# Side-chain replacements in a minibinder against an SRPBCC family protein

The binder covered a largely hydrophobic surface on an SRPBCC family protein from an Ignavibacteriota bacterium. Strands, loops and a helical stretch of the target contributed aromatic and aliphatic side chains to this patch, which the 86-residue minibinder met mainly with its third helix and nearby loops.

Target sequence: MYRLERTQIFNLPIEKVFSFFQSPENLEVITPDELSFKIKTPKPLIMKEGAVFDYKIKLGFIPFPWKTLITKYNPPFVFQDIQTFGPYKKWEHTHEFIDLGDKTKMIDTVEYDLFPKFLRSFAHKLYVKNQVEKIFDHRYEILENMFSENKKLEEIYQ

Starting binder sequence: GKKEKKEFAEKLEKLFLDLIKEKKPEDITDEDIEKASKKYGITPEEVAEAFFLHGVVIILLDPDFDYDNIFTEENIKKFIDVYLSQ

Structure prediction before any mutation:
């Protein structure tokens, strides 16, 4: 079982920040191009507890379907999704938001595990950890650029 | 290119087969991988990537497969065939 956490502060009210992150279309925008992340679920995309979203990604040379389920949804404070079918043994992704007044703190957490069971530590240490970290480092960098002014998030979103 | 990809695939297949020749997959150590890495000229990072992707390929081909027994001669050959078809 492996865990990655990133904390980021946004110069926007919590409702605006939450609204951005709960949109699967916006999550596609902040995902690295290398994953070829595509939403396959027909519109409209409705975020709620129990919502299922279908994606397609590319891992190295392998196109792979990725299906998720929203397991927690308490706006504007938290939402969580789990992988129900995908390339990992476990993938649980939590977005938590803390109201700081005119700012918002987001805690972005992934708990994941790998196939196969054996040599898991070796594969993680030398390859998978870096690949997961790249995804969230990329998200951090894009979001830093988006949040340099209060209105930029809305402009990019539209 | 195509020739370099085929040469890498042949070395990788031999490396994986050597790892399971004398030991069950659960008994393979980091030292075993380091020795095999030097023998075949494949970096440990490349071995880790290939090992992860081999599992991903087998899941895609057979979602109900027994993951505890995924690293086998048959599955190694399936992975190499898929790798070369790309």
């Amino acid at each position: 079982m492996y865990r990655l956490e990133r904390t980021q502060i946004f110069n926007l009210p919590i409702e605006k920040v939450f609204s951005f992150f709960q949109s699967p279309e916006n999550l596609e925008v902040i995902t690295p191009d290398e994953l070829s992340f595509k939403i396959k679920t027909p519109k409209p995309l409705i975020m709620k507890e129990g919502a299922v979203f279908d994606y397609k990604i590319k891992l190295g040379f392998i196109p792979f379907p990725w299906k998720t389920l929203i397991t927690k949804y308490n706006p504007p404070f938290v939402f969580q999704d789990i992988q129900t079918f995908g390339p990992y043994k476990k993938w649980e992704h939590t977005h938590e938001f803390i109201d700081l007044g005119d700012k918002t703190k987001m805690i972005d957490t992934v708990e994941y595990d790998l196939f196969p069971k054996f040599l898991r530590s070796f594969a993680h240490k030398l390859y998978v950890k870096n690949q997961v970290e790249k995804i969230f480092d990329h998200r951090y960098e894009i979001l830093e650029n988006m949040f340099s002014e209060n209105k930029k998030l809305e402009e990019i979103y539209q | 290119g195509k020739k370099e990809k085929k040469e890498f695939a042949e070395k990788l297949e031999k490396l994986f087969l050597d790892l399971i020749k004398e030991k069950k997959p659960e008994d393979i150590t980091d030292e075993d991988i380091e020795k095999a890495s030097k023998k075949y000229g494949i970096t440990p990072e490349e071995v880790a990537e290939a090992f992860f992707l081999h599992g991903v390929v087998i899941i895609l081909l057979d979602p109900d497969f027994d993951y505890d027994n995924i690293f086998t001669e048959e599955n190694i050959k399936k992975f190499i065939d898929v790798y070369l078809s790309q």

All structures and outcomes here were computed rather than measured, and real binding may differ. Each variant was made from the running best, initially the starting design, and compared with it.

## 1. E49K and G55A

Both replacements lay in the binder's third helix, where Glu49 rested against the target's Tyr127 and Gly55 made no lasting contact. The variant was a better predicted binder and became the running best. Lys49 stayed against Tyr127, and Ala55 grazed the target's Phe115. Alanine favors a helix more than glycine does, which may have helped, but neither replacement was tested alone.

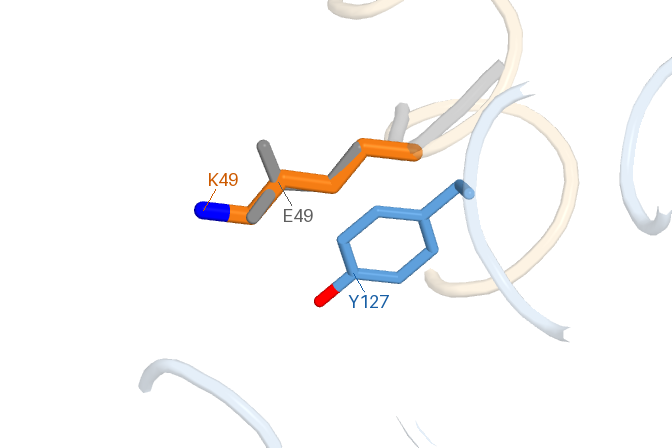
E49K beside the target's Tyr127, with the old side chain in gray, the new one in orange and target residues in blue. Here and below, any dashes link polar atoms that lie close in one sampled model; the discussion ignores those that don't recur across predictions.

## 2. V82T

Val82, in the binder's fourth helix, only brushed the target's Phe61. Threonine was predicted to be tolerated, with no real change, and the running best stood. Thr82 kept the light contact, while the binder's Asp68 gained a hydrogen bond to the backbone of the target's Lys117. So marginal a position could probably accept a polar group of similar size.

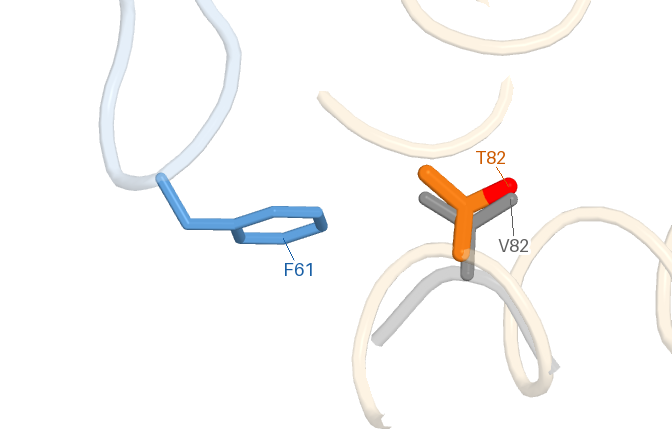
V82T with the target's Phe61.

## 3. F51L

The binder's Phe51, in the third helix, lay against the target's Leu119. Leucine left the design about level by the score and was not kept. Leu51 met the target's Phe122 instead, and the binder's Ala55 settled onto the target's Phe115. One hydrophobic contact seemed to substitute for another.

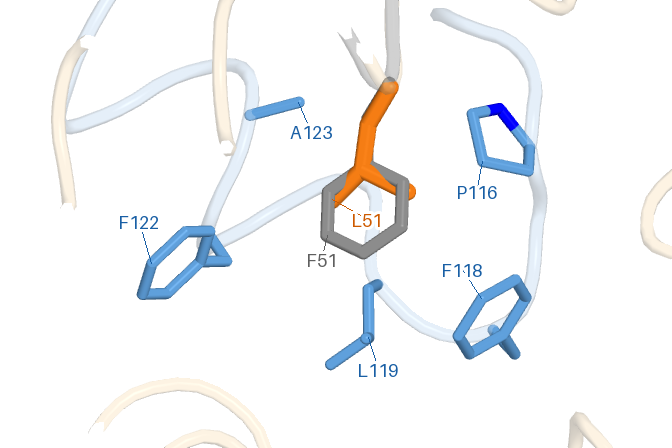
F51L with the target's Pro116, Phe118, Leu119, Phe122 and Ala123.

## 4. P25G and V57F

Pro25, in a binder loop, touched the target's Phe118, and Val57, in the third helix, touched the target's Ile62. The pair gave a poorer predicted binder and was dropped. Gly25 lost its contact and Phe57 barely reached Ile62, although the binder's Ile28 picked up Phe118. A looser loop or an ill-fitting ring could each have been responsible.

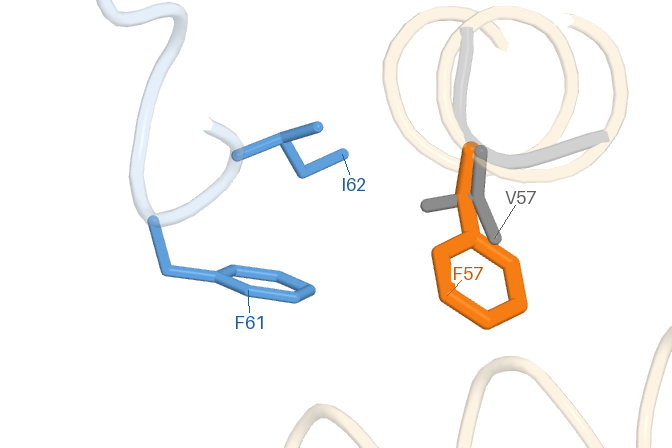
V57F with the target's Phe61 and Ile62.

## 5. F52M

Phe52, in the binder's third helix, nestled among the target's Tyr88, Leu114, Tyr127 and Val128. Methionine was predicted to be severely damaging, so phenylalanine stayed. Met52 retained Tyr127 and Val128 and reached Ala123, but lost Tyr88 and Leu114. A flexible chain probably could not fill the site as the broad ring had.

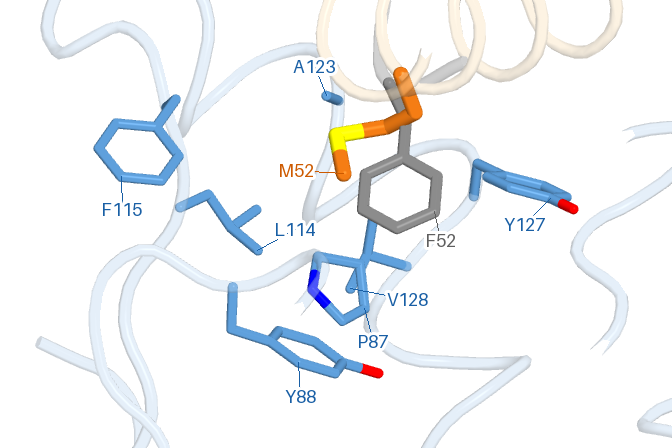
F52M with the target's Pro87, Tyr88, Leu114, Phe115, Ala123, Tyr127 and Val128.

## 6. E45M and F51L

In the binder's third helix, Glu45 skimmed the target's Leu126 and Phe51 leaned on the target's Leu119. Predicted binding was essentially unchanged, and neither replacement was retained. Met45 only grazed Leu126 and Tyr127, while Leu51 met Leu119 and Phe122. Elsewhere, gains at the target's Phe115 and a salt bridge to its Lys117 may have offset lost contacts with its Phe85 and Phe118.

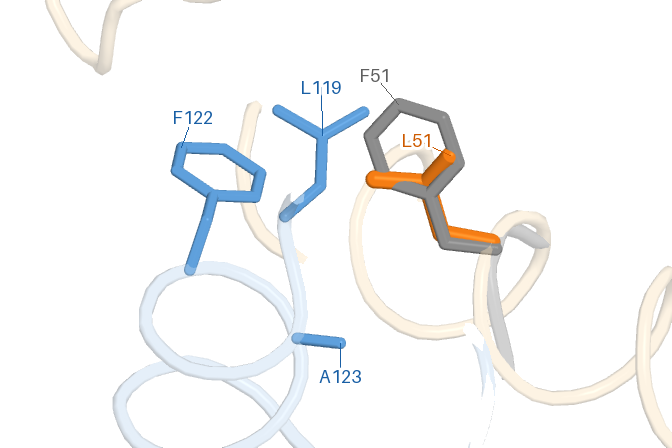
F51L with the target's Leu119, Phe122 and Ala123.

## 7. F71R

The binder's loop residue Phe71 sat against the target's Phe118. With arginine there, the design was far inferior by the score and was discarded. Arg71 still reached Phe118 and added the target's Pro116, so lost contacts did not explain the drop. Placing a charge among nonpolar side chains may have been costly.

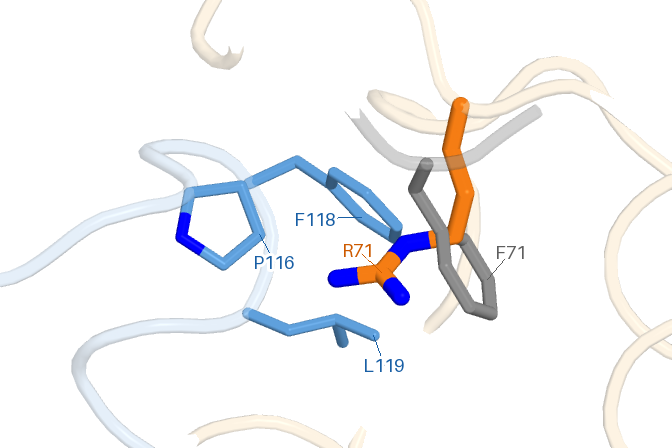
F71R with the target's Pro116, Phe118 and Leu119.

## 8. L53V

From the binder's third helix, Leu53 spanned the target's Leu59, Phe61 and Ile62. Valine made a poorer predicted binder and was not adopted. Val53 held only Phe61; the binder's Val56 also lost the target's Ile62, and its Ile59 lost the target's Phe64. The shorter side chain apparently loosened the fit along this strand.

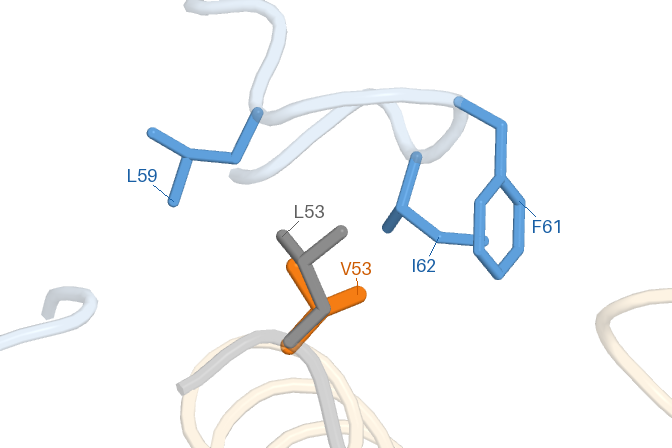
L53V with the target's Leu59, Phe61 and Ile62.

## 9. F52L

This replacement again removed the binder ring that touched the target's Tyr88, Leu114, Tyr127 and Val128. The result was a much poorer predicted binder, and the running best was unchanged. Leu52 met only Ala123 and Val128, and other binder residues lost contacts with the target's Leu119, Phe122 and Leu126. As with methionine, hydrophobicity seemed insufficient without the ring's size and shape.

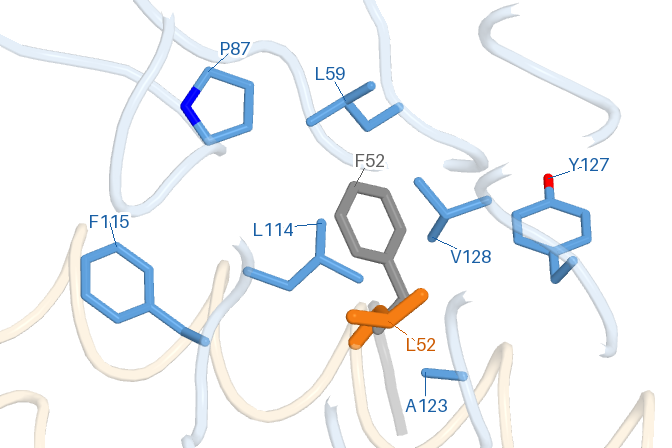
F52L with the target's Leu59, Pro87, Leu114, Phe115, Ala123, Tyr127 and Val128.

## 10. F51I

The binder's Phe51, still against the target's Leu119, was changed to isoleucine. This was predicted to be advantageous and was carried forward. Ile51 fitted among the target's Pro116, Leu119, Phe122 and Ala123. The binder's Ala55 and Asp68 gained the target's Phe115 and Lys117 respectively, while contacts with its Phe85 and Phe118 were lost. Since leucine had been neutral, isoleucine's branching close to the backbone probably mattered more than size alone.

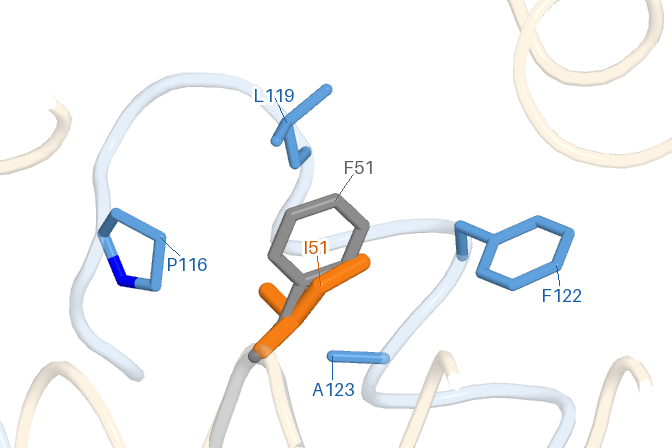
F51I with the target's Pro116, Leu119, Phe122 and Ala123.

## 11. Y67P

Tyr67, in the loop after the binder's third helix, rested on the target's Phe115. The proline variant was superior by the score and became the running best. Pro67 kept that contact, the binder's Phe65 joined it, and its His54 met the target's Pro116. The binder's Asp68 formed a salt bridge with the target's Lys117, though contacts with the target's Leu114 and Phe85 disappeared. Proline may have stiffened the loop in a suitable shape.

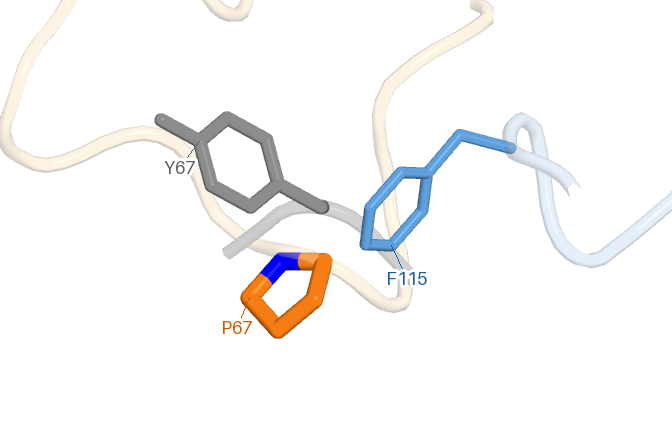
Y67P with the target's Phe115.

## 12. F65M and I70M

The binder's loop residues Phe65 and Ile70 both touched the target's Phe115. Together the methionines were predicted to be damaging, and neither was kept. Met65 had no stable contact, whereas Met70 met Phe115 and Pro116. Despite some gains elsewhere, the binder's His54 left Pro116 and the salt bridge to the target's Lys117 was lost. Flexible side chains may have unsettled the loop, though their separate effects were unknown.

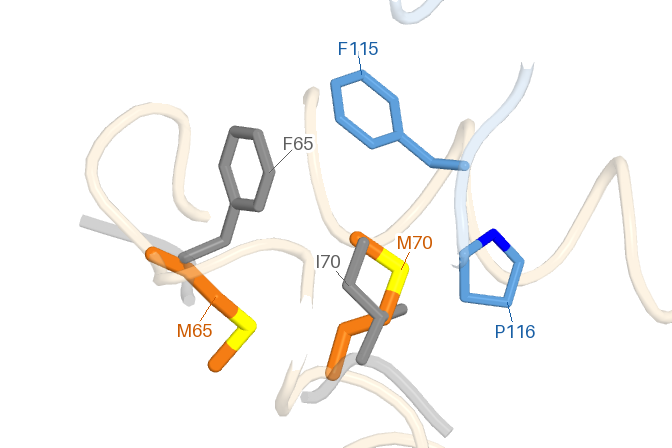
I70M and F65M with the target's Phe115 and Pro116.

## 13. A48Q

Ala48, in the binder's third helix, was tucked against the target's Phe122, Ala123 and Leu126. Glutamine gave a far poorer predicted binder and was rejected. The binder could no longer be placed reliably on the target, leaving no contacts to interpret. A long polar side chain probably had no room here.

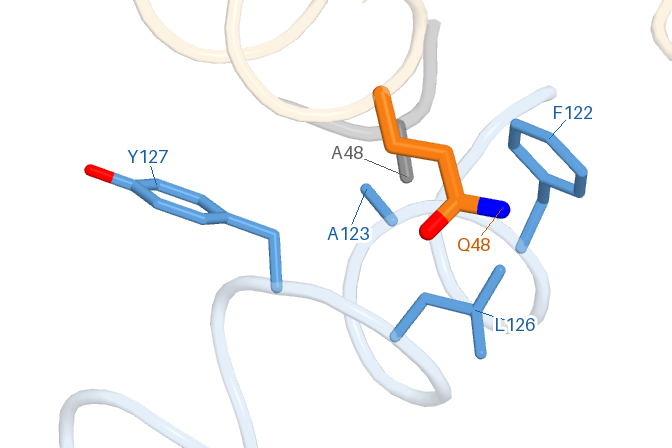
A48Q with the target's Phe122, Ala123, Leu126 and Tyr127.

## 14. I33W and V82N

Ile33, in the binder's second helix, contacted the target's Phe122, while Val82, in the fourth, brushed the target's Phe61. The combination was predicted to be strongly damaging and was set aside. Trp33 reached Leu119 and Phe122, and Asn82 still grazed Phe61. The binder's Pro25, Ile28 and Asp68 lost contacts with the target's Phe118, Leu119 and Lys117 respectively, although contacts with its Leu114 and Phe85 returned. Tryptophan may have crowded its neighbors, but asparagine could also have contributed.

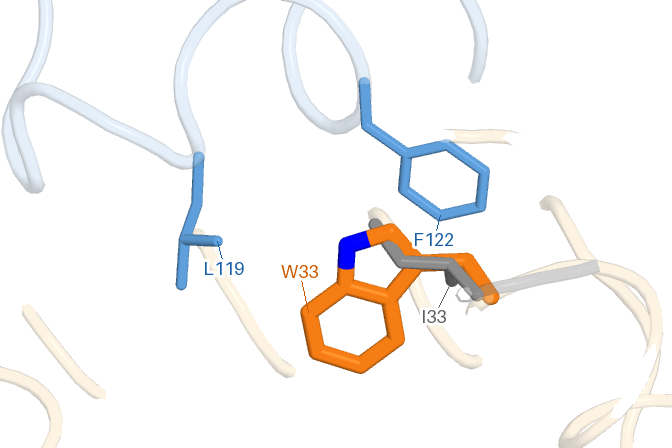
I33W with the target's Leu119 and Phe122.

## 15. I33V

Here the binder's Ile33, against the target's Phe122, was shortened to valine. The variant was inferior by the score, so isoleucine remained. Val33 touched both Leu119 and Phe122, but the binder's His54 lost the target's Pro116 and its Asp68 lost the salt bridge to Lys117. The local contacts did not explain the decline; a change in size here may have shifted the binder's seating.

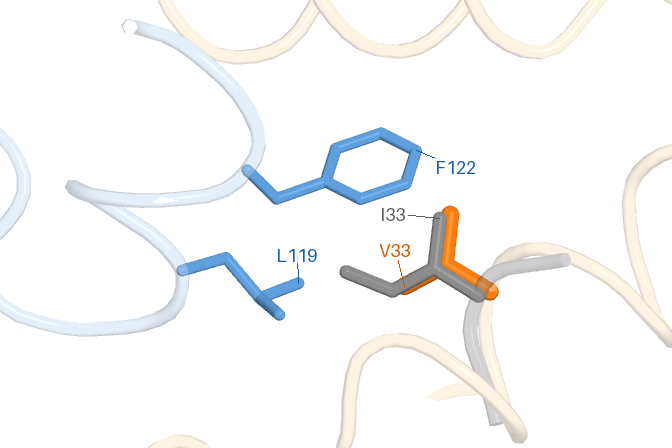
I33V with the target's Leu119 and Phe122.

## The resulting design

Variant 11 was the best overall, carrying E49K, F51I, G55A and Y67P. It was a far better predicted binder than the starting design, with a confidently modelled interface.

Final binder sequence: GKKEKKEFAEKLEKLFLDLIKEKKPEDITDEDIEKASKKYGITPEEVAKAIFLHAVVIILLDPDFDPDNIFTEENIKKFIDVYLSQ

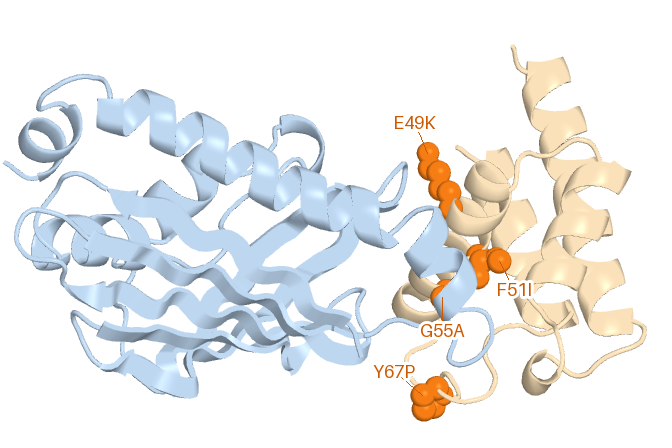
The final complex, with the target in pale blue, the binder in pale orange and side chains that differ from the start as orange spheres.

## What this target wants from a binder

The predictions favored a closely fitted hydrophobic face on the binder's third helix. That meant small Ala48 against the target's Phe122, Ala123 and Leu126, branched Ile51 against Pro116 and Leu119, aromatic Phe52 against Tyr88, Tyr127 and Val128, and Leu53 long enough to reach Leu59 and Ile62. The binder's Lys49 and Ala55 were favored as a pair.

Around that helix, the predictions favored Ile33 beside the target's Phe122, nonpolar Phe71 near its Phe118 and Leu119, and rigid Pro67 on its Phe115, accompanied by a salt bridge from the binder's Asp68 to Lys117. Peripheral binder position 82 accepted threonine without benefit.

The changes to avoid, on these predictions, were polar bulk at binder position 48, loss of the ring at 52, shortening at 33 or 53, and arginine at 71. The paired replacements at 25 and 57, 65 and 70, and 33 and 82 were also disfavored.